The target is a bacterial DUF4157 domain-containing protein: MKSYIAPRWLAWLLKKFGFLAINLPPFGVFFVNQWDEKSALYKHELVHWEQYKKMGLVNFYLTYLWYQVRYGYQNNPMEIEARQ

The starting binder is a nanobody, with residues numbered sequentially along each chain: QVQLVESGGGLVQAGGSLRLSCAASGRTSGIFIAGWFRQAQGKEREFVATIIWENGNTYYTNSVKGRFTISRDDATNTVYLQMNSLKPEDTAIYYCAAEQRVPSYGIYDPKLYEYWGQGTQVTVSS

Predicted complex (target, then binder):
């Protein structure tokens, strides 16, 4: 999983909207602040990266969006898995 | 389950300071994020400040930046909100909130937080 500290403009935007990180396959994960491979947030994003690897790019995004529409963020099965 | 109990509210004159405390009990070892929301009379509950437990990173709504400081004490599982330079518009019921699940977004949304305290009244007179 390629991981980056978000550039200042992206970090500002992510903070404004309440993001700690954003996972953007196939490019990688962008963190608002310093990240540590032992952190719970890093592990959360690693679950999404593994979902992407299993499902492929198109299926990952379409399934995620369908689950967001049907269940919302709190009950999205892909998010429930990652929030463990 | 996690129980949250707020304390430290009260009446204070404009320009004054108050320190709110939120003691967590129960299964507190998994708290990922904890923070403060407030609700003024006739308004919706709004985000004030939150802190990420594992790294101490803090987030504030713009109207309180530079005046309020959120902190945590790992040993006592307590979250603090130090409120300085208080203004009448800060008058509200202040609620402590916590979440054990690890989200990547939505940290300003009350719906993210599963556990809530009963609230403590803060009144700032002019």

All structures and binding changes described here are computed predictions rather than measurements.

## Mutant 1

If the binder carries Pro103Lys/Leu112Asn, does its predicted binding get stronger?

Yes, it does. Both CDR3 positions gain hydrogen bonds to target Gln74, and Asn112 rests against target Tyr73, which leucine only grazes. These polar contacts may outweigh placing Lys103 near the target's like-charged Arg83 and losing the backbone bond from binder Val102 to target His44. This mutant becomes the template, the best design so far, on which further mutations are made.

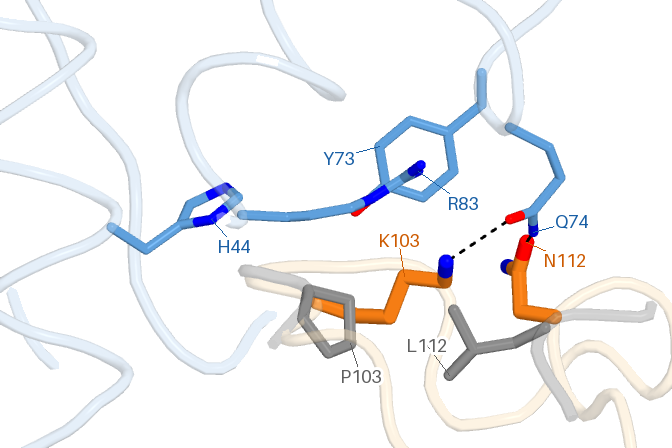
Pro103Lys/Leu112Asn beside target His44, Tyr73, Gln74 and Arg83, with old side chains gray, new ones orange and target residues blue. Throughout, dashed lines are the polar contacts of just the one model drawn; the discussion ignores those that don't recur across predictions.

## Mutant 2

Does Ile52Gly/Tyr108Gly reduce how well the binder holds onto the target?

Yes, the predicted hold is greatly reduced. In the template, Ile52 in CDR2 touches target Leu20, while Tyr108 in CDR3 covers target Lys15, Phe17 and Gly18. Glycine removes those side chains and loosens the backbone, either of which could hurt, but the mutant cannot be placed reliably on the target.

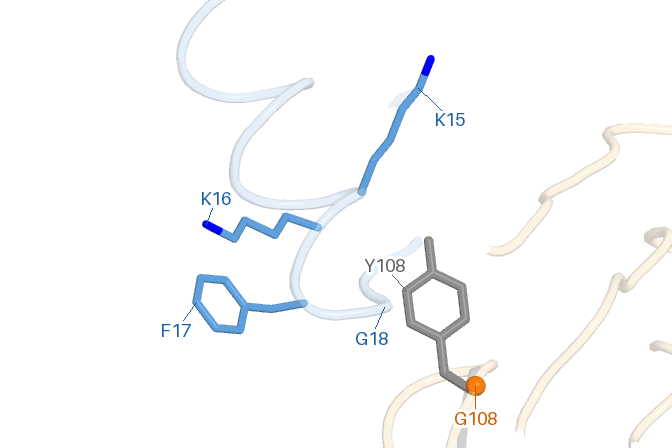
Tyr108Gly, laid onto the template's pose, near target Lys15, Lys16, Phe17 and Gly18.

## Mutant 3

Does Glu99Asp/Lys103Pro push the predicted affinity up or down?

Down. Restoring proline removes the hydrogen bond to target Gln74 and most of the contact with target Tyr73, although binder Val102 regains its bond to target His44. Binder position 99, also in CDR3, makes no lasting contact with either side chain, so proline is the likelier cause.

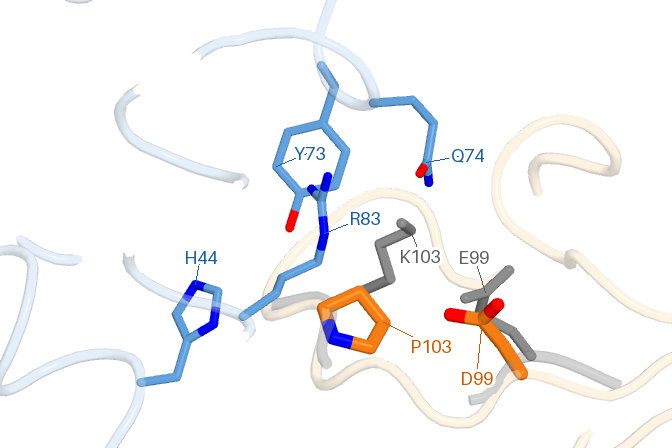
Glu99Asp/Lys103Pro with target His44, Tyr73, Gln74 and Arg83.

## Mutant 4

If we introduce Lys103Pro/Tyr108Pro, should we expect the binder to improve?

No, expect a steep decline. The binder gives up the lysine that bonds to target Gln74 and the tyrosine that bonds to the backbone of target Lys15. Prolines may also bend CDR3 out of shape, though there is no dependable model of this complex to show it.

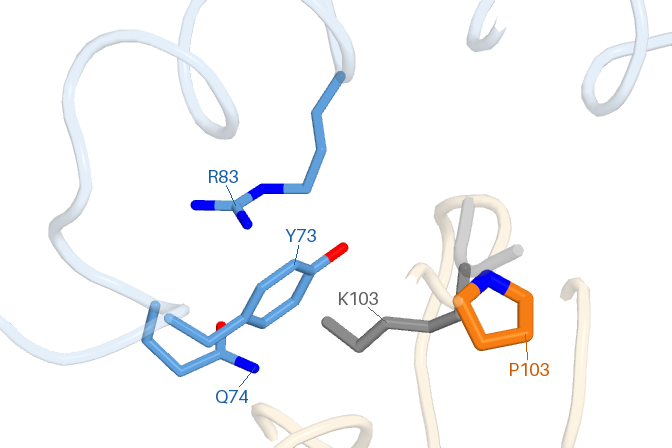
Lys103Pro with target Tyr73, Gln74 and Arg83.

## Mutant 5

Is Arg101Tyr/Tyr105Ile favourable or unfavourable for binding?

Neither; it is predicted to be neutral, and the template stays. In CDR3, Tyr101 still touches target Arg83, without arginine's charge repulsion but also without its bond to target Gln74. Ile105 keeps the packing against target Phe19 and Tyr73 but cannot hydrogen-bond to target Tyr64 and Gln68. Binder Asn112 loses its bond to Gln74 too. Relieved repulsion and lost bonds may cancel.

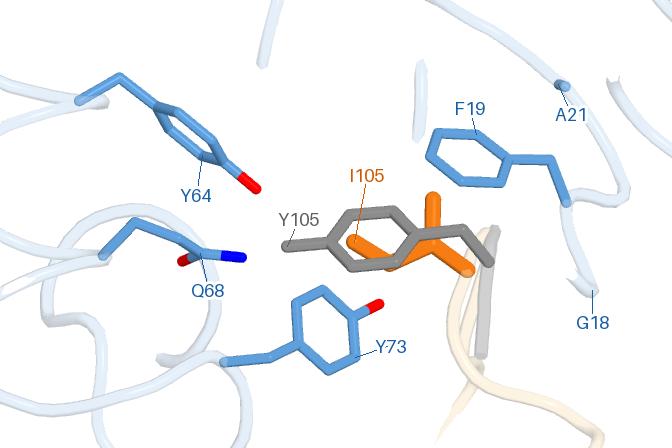
Tyr105Ile among target Phe19, Tyr64, Gln68 and Tyr73.

## Mutant 6

Does the Ile52Val/Tyr105Arg mutant retain less affinity than the template?

No, it is predicted to hold more, and it becomes the template. The smaller Val52 still reaches target Leu20. Arg105 lies against target Phe19 and Tyr73 and keeps the hydrogen bond to target Tyr64, though not to Gln68. Arginine's long stem and polar tip plausibly suit this aromatic site, but the contacts do not explain the gain.

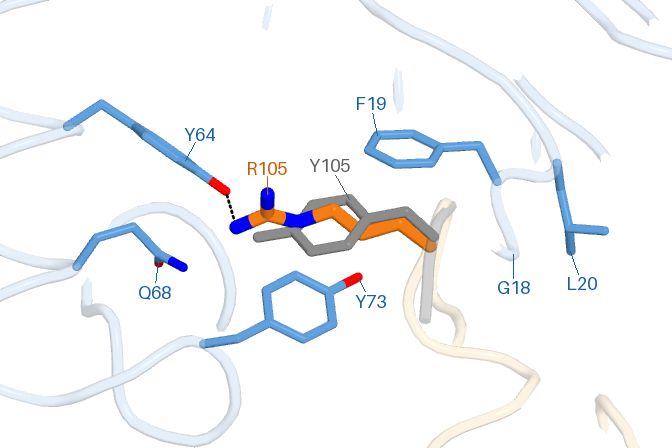
Tyr105Arg among target Phe19, Tyr64, Gln68 and Tyr73.

## Mutant 7

Would binding get stronger if the binder carried Arg105Ile/Tyr108Phe?

No, it is predicted to weaken sharply. Ile105 preserves the contacts with target Phe19 and Tyr73 but drops the hydrogen bond to target Tyr64. Phe108, lacking a hydroxyl, loses the bond to the target's Lys15 backbone and touches Lys16 instead. Nonpolar packing alone seems insufficient when both positions change together.

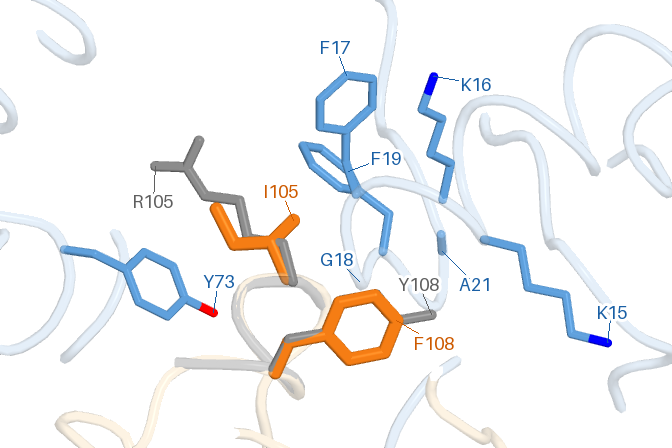
Arg105Ile/Tyr108Phe with target Lys15, Lys16, Phe17, Phe19 and Tyr73.

## Mutant 8

Does Ile107Leu/Tyr113Asn loosen the binder's hold?

Yes, the computed hold is far weaker, and no clear binding position emerges. In the template's CDR3, Ile107 pairs its backbone with target Gly18 and leans on target Leu20, while Tyr113 has no stable contact with the target. Leucine's different branching might fit poorly, or Tyr113 might support the loop from within the binder.

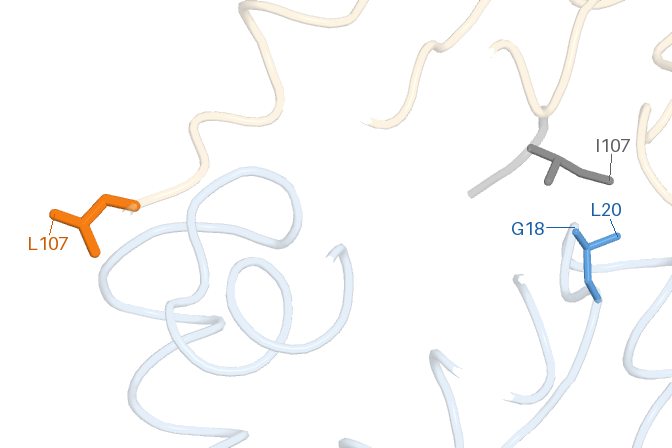
Ile107Leu, laid onto the template's pose, beside target Gly18 and Leu20.

## Mutant 9

Which way does Val52Thr/Asn112Ser move the predicted affinity?

Neither way, it seems, so the template is kept. Thr52, similar to valine in shape, still meets target Leu20. Ser112 maintains the hydrogen bond to target Gln74 but no longer reaches target Tyr73. These small polar replacements appear tolerated, even though binder Glu54 and Arg101 lose their respective bonds to target Leu41 and Gln74.

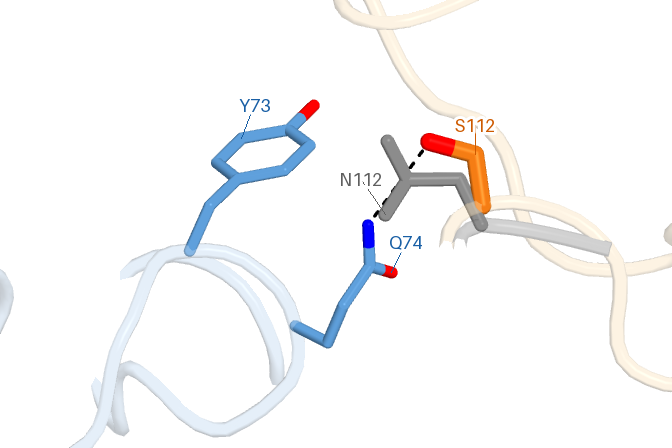
Asn112Ser beside target Tyr73 and Gln74.

## Mutant 10

Should we expect an improvement from Phe32Trp/Glu54Tyr?

No, expect a large decline. In the template, Phe32 in CDR1 touches target Leu20, and Glu54 in CDR2 hydrogen-bonds to the backbone of target Ala40 and Leu41. A carboxylate suits the exposed backbone NH groups at the start of a helix, and bulkier rings may disrupt this arrangement. How the mutant would sit is uncertain.

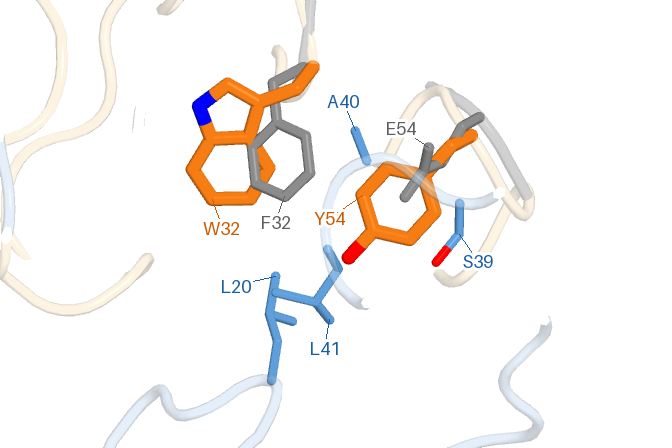
Phe32Trp/Glu54Tyr, laid onto the template's pose, with target Leu20, Ser39, Ala40 and Leu41.

## Mutant 11

Is Asn55Asp/Glu99Asp favourable or unfavourable for predicted binding?

Favourable, and this mutant becomes the template. Neither position 55 in CDR2 nor 99 in CDR3 touches the target consistently, before or after. Elsewhere, binder Arg101 and Asn112 settle against target Gln74, while binder Lys103 loses both its bond to Gln74 and its closeness to the target's positive Arg83. The benefit may come indirectly through loop shape or charge, and cannot be assigned to either mutation.

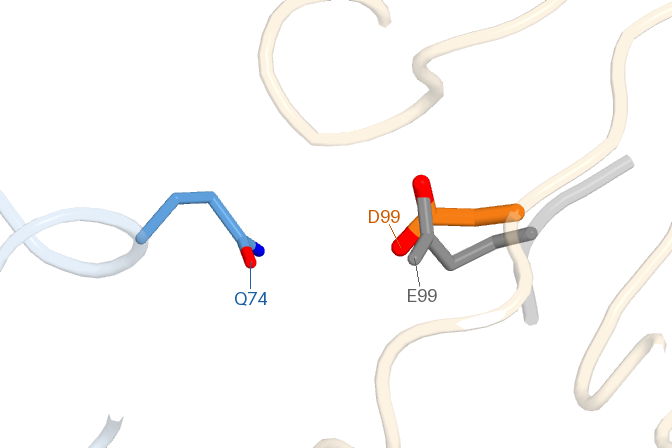
Glu99Asp with target Gln74.

## Mutant 12

Does the Tyr59Asn/Arg105Ile mutant keep less affinity than the template?

Yes, it is predicted to keep far less. Tyr59 in CDR2 lies against target Lys15 and Leu20 and hydrogen-bonds to target Asn33, whereas the shorter Asn59 only bonds to Lys15. Ile105 retains its packing but loses the bonds that Arg105 makes in this template to target Tyr64, Gln68 and Tyr73. Both changes may contribute.

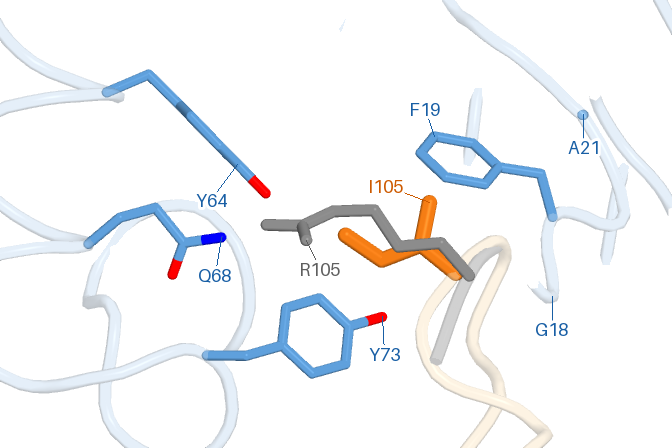
Arg105Ile among target Phe19, Tyr64, Gln68 and Tyr73.

## Mutant 13

If the binder carries Ser104Glu/Gly106Leu, does binding strengthen?

No, modelled binding weakens greatly, leaving no trustworthy structure of the complex. In the template's CDR3, Ser104 pairs its backbone with target Leu20 and Ala21 and hydrogen-bonds to target Glu45, while Gly106 pairs with target Gly18. Glutamate would probably repel Glu45, and leucine may crowd the closely paired backbones.

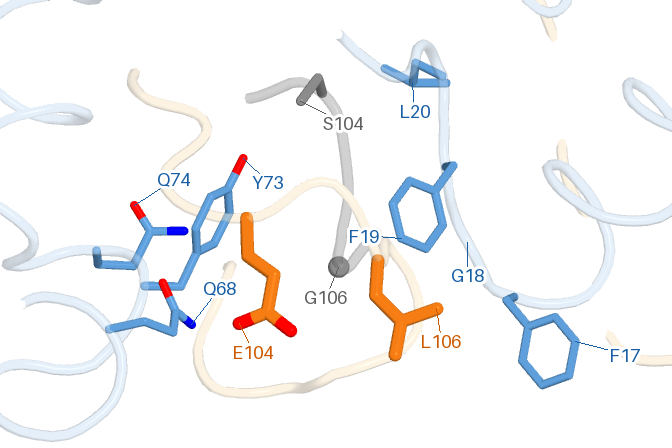
Ser104Glu/Gly106Leu, laid onto the template's pose, with target Gly18, Phe19, Leu20 and Tyr73.

## Mutant 14

Does Lys103Leu/Tyr108Ser weaken the binder's grip on the target?

Yes, the predicted grip is much weaker. Leu103 preserves lysine's contact with target Tyr73, but Ser108 merely brushes target Gly18, losing tyrosine's hydrogen bond and its cover of target Lys15 and Phe17. Binder Ser104 also stops packing against target Ala21. The missing tyrosine is the more plausible cause.

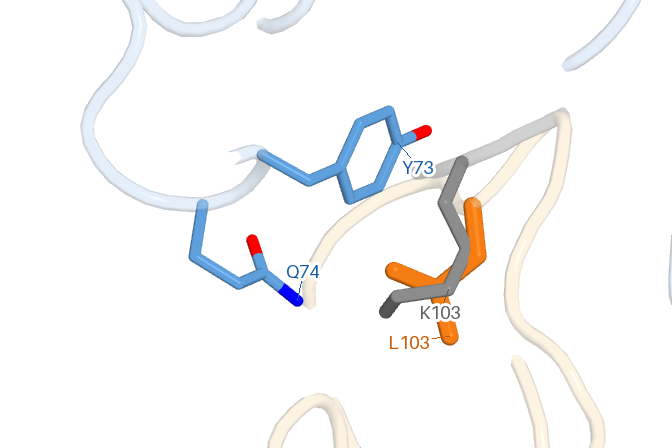
Lys103Leu beside target Tyr73 and Gln74.

## Mutant 15

Does Tyr108Phe/Asn112Leu send the computed affinity up or down?

Down. Phe108 keeps a ring against target Phe17 and Gly18 but cannot bond to the target's Lys15 backbone. Leu112 touches target Tyr73 and Gln74, yet neither it nor binder Arg101 now hydrogen-bonds to Gln74. With packing largely preserved, the lost polar contacts probably account for the decline.

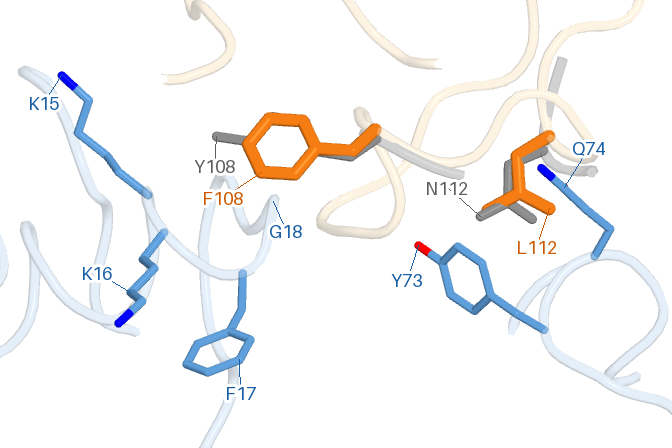
Tyr108Phe/Asn112Leu with target Lys15, Phe17, Gly18, Tyr73 and Gln74.

## Mutant 16

With Ser104Thr/Arg105Ser, should we expect a better binder?

No, expect a much poorer one. Thr104 presses against target Leu41 and Glu45 and loses serine's hydrogen bonds to target Glu45 and Ala21, suggesting that even an extra methyl group is awkward here. Ser105 touches only target Phe19, apparently too short to reach the target's Tyr64 and Gln68.

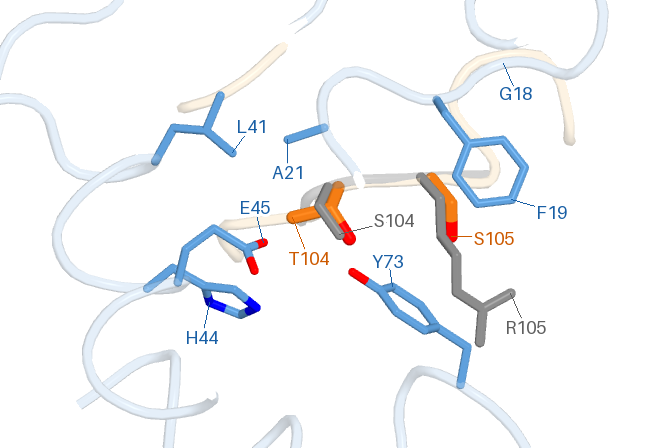
Ser104Thr/Arg105Ser with target Phe19, Ala21, Leu41, Glu45 and Tyr73.

## Mutant 17

Is Ser104Tyr/Tyr108Ser favourable or unfavourable?

It is predicted to be strongly unfavourable for binding. The swap puts a large ring where serine fits beside target Ala21 and Glu45, and removes the ring covering target Lys15, Phe17 and Gly18. Crowding at one site and a gap at the other are plausible, though the mutant's placement remains unresolved.

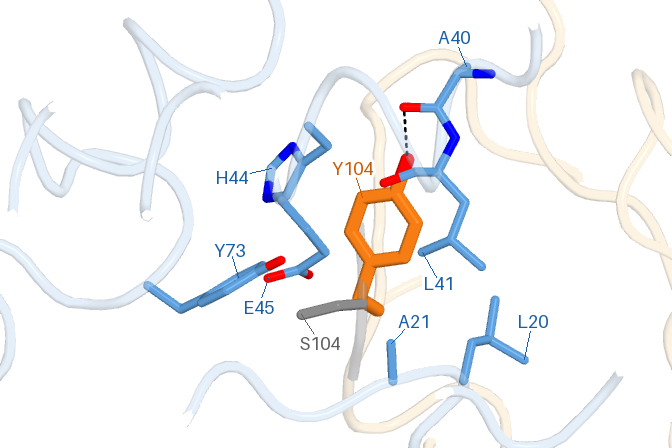
Ser104Tyr with target Leu20, Ala21, His44, Glu45 and Tyr73.

## Mutant 18

Does Phe32Ile/Glu54Phe leave the binder with less affinity than the template?

Yes, far less is predicted. Ile32 loses contact with target Leu20, and Phe54 touches target Ser39 and Leu41 without glutamate's bonds to the target backbone. CDR2 contacts rearrange: binder Asp55 replaces Tyr59 as the partner of target Asn33, and binder Asn57 bonds to target Lys15. These new contacts apparently fail to compensate.

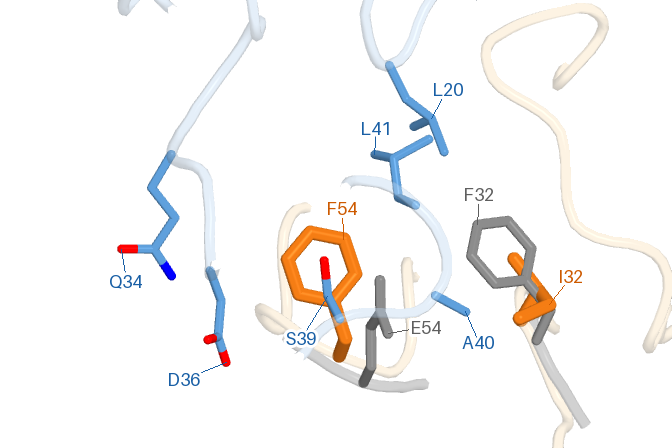
Phe32Ile/Glu54Phe with target Leu20, Ser39, Ala40 and Leu41.

## Mutant 19

Would a binder carrying Ser104Ile/Tyr108Ile bind more strongly?

No, it is predicted to bind much more weakly. Isoleucine has no hydroxyl to replace the bond from binder Ser104 to target Glu45, or from binder Tyr108 to target Lys15. Its branch may also obstruct backbone pairing at position 104, but the modelled complex is too uncertain to confirm this.

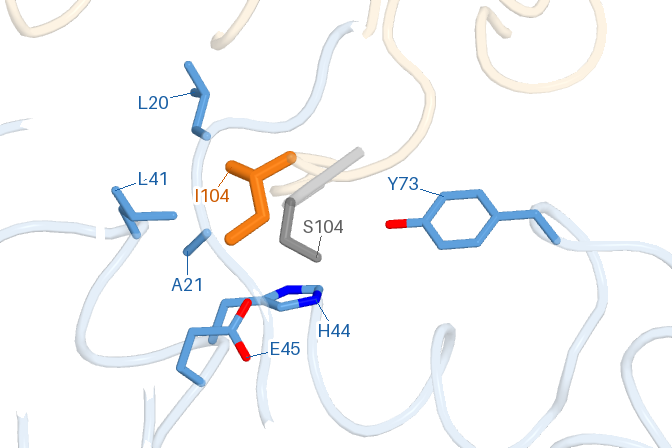
Ser104Ile with target Leu20, Ala21, His44, Glu45 and Tyr73.

## What the target wants

The best design overall combines mutants 1, 6 and 11, giving Ile52Val/Asn55Asp/Glu99Asp/Pro103Lys/Tyr105Arg/Leu112Asn. It is predicted to bind far better than the starting nanobody, with a confidently modelled interface.

Its sequence is: QVQLVESGGGLVQAGGSLRLSCAASGRTSGIFIAGWFRQAQGKEREFVATIVWEDGNTYYTNSVKGRFTISRDDATNTVYLQMNSLKPEDTAIYYCAADQRVKSRGIYDPKNYEYWGQGTQVTVSS

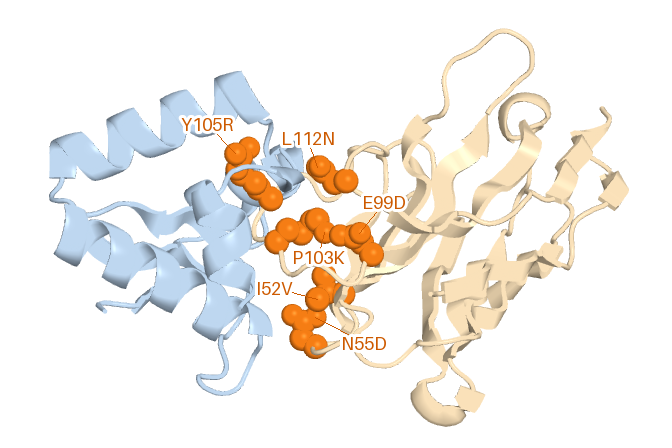
The final complex, with the target pale blue, the binder pale orange and side chains that differ from the start as orange spheres.

Because the mutations come in pairs, preferences at single positions are inferences. The predictions favour a CDR3 whose Ser104, Gly106 and Ile107 pair backbone to backbone with target Gly18, Leu20 and Ala21, with the small serine also reaching target Glu45. Alongside, they favour side chains that both pack and hydrogen-bond: arginine at 105 among target Phe19, Tyr64 and Tyr73, and tyrosine at 108 over target Lys15, Phe17 and Gly18. Near target Tyr73 and Gln74, they favour lysine over proline at 103, and asparagine or serine at 112.

Outside CDR3, the favoured binder surrounds target Leu20 with Phe32, Tyr59 and a compact branched residue at 52, and keeps Glu54 against the backbone of target Ala40 and Leu41. Aspartates at binder positions 55 and 99 are favoured together despite making no steady contact.

The predictions argue against enlarging binder positions 104 or 106, placing an aromatic ring at 54, shrinking Tyr59 or Tyr108, and exchanging several hydrogen-bonding side chains for purely nonpolar ones.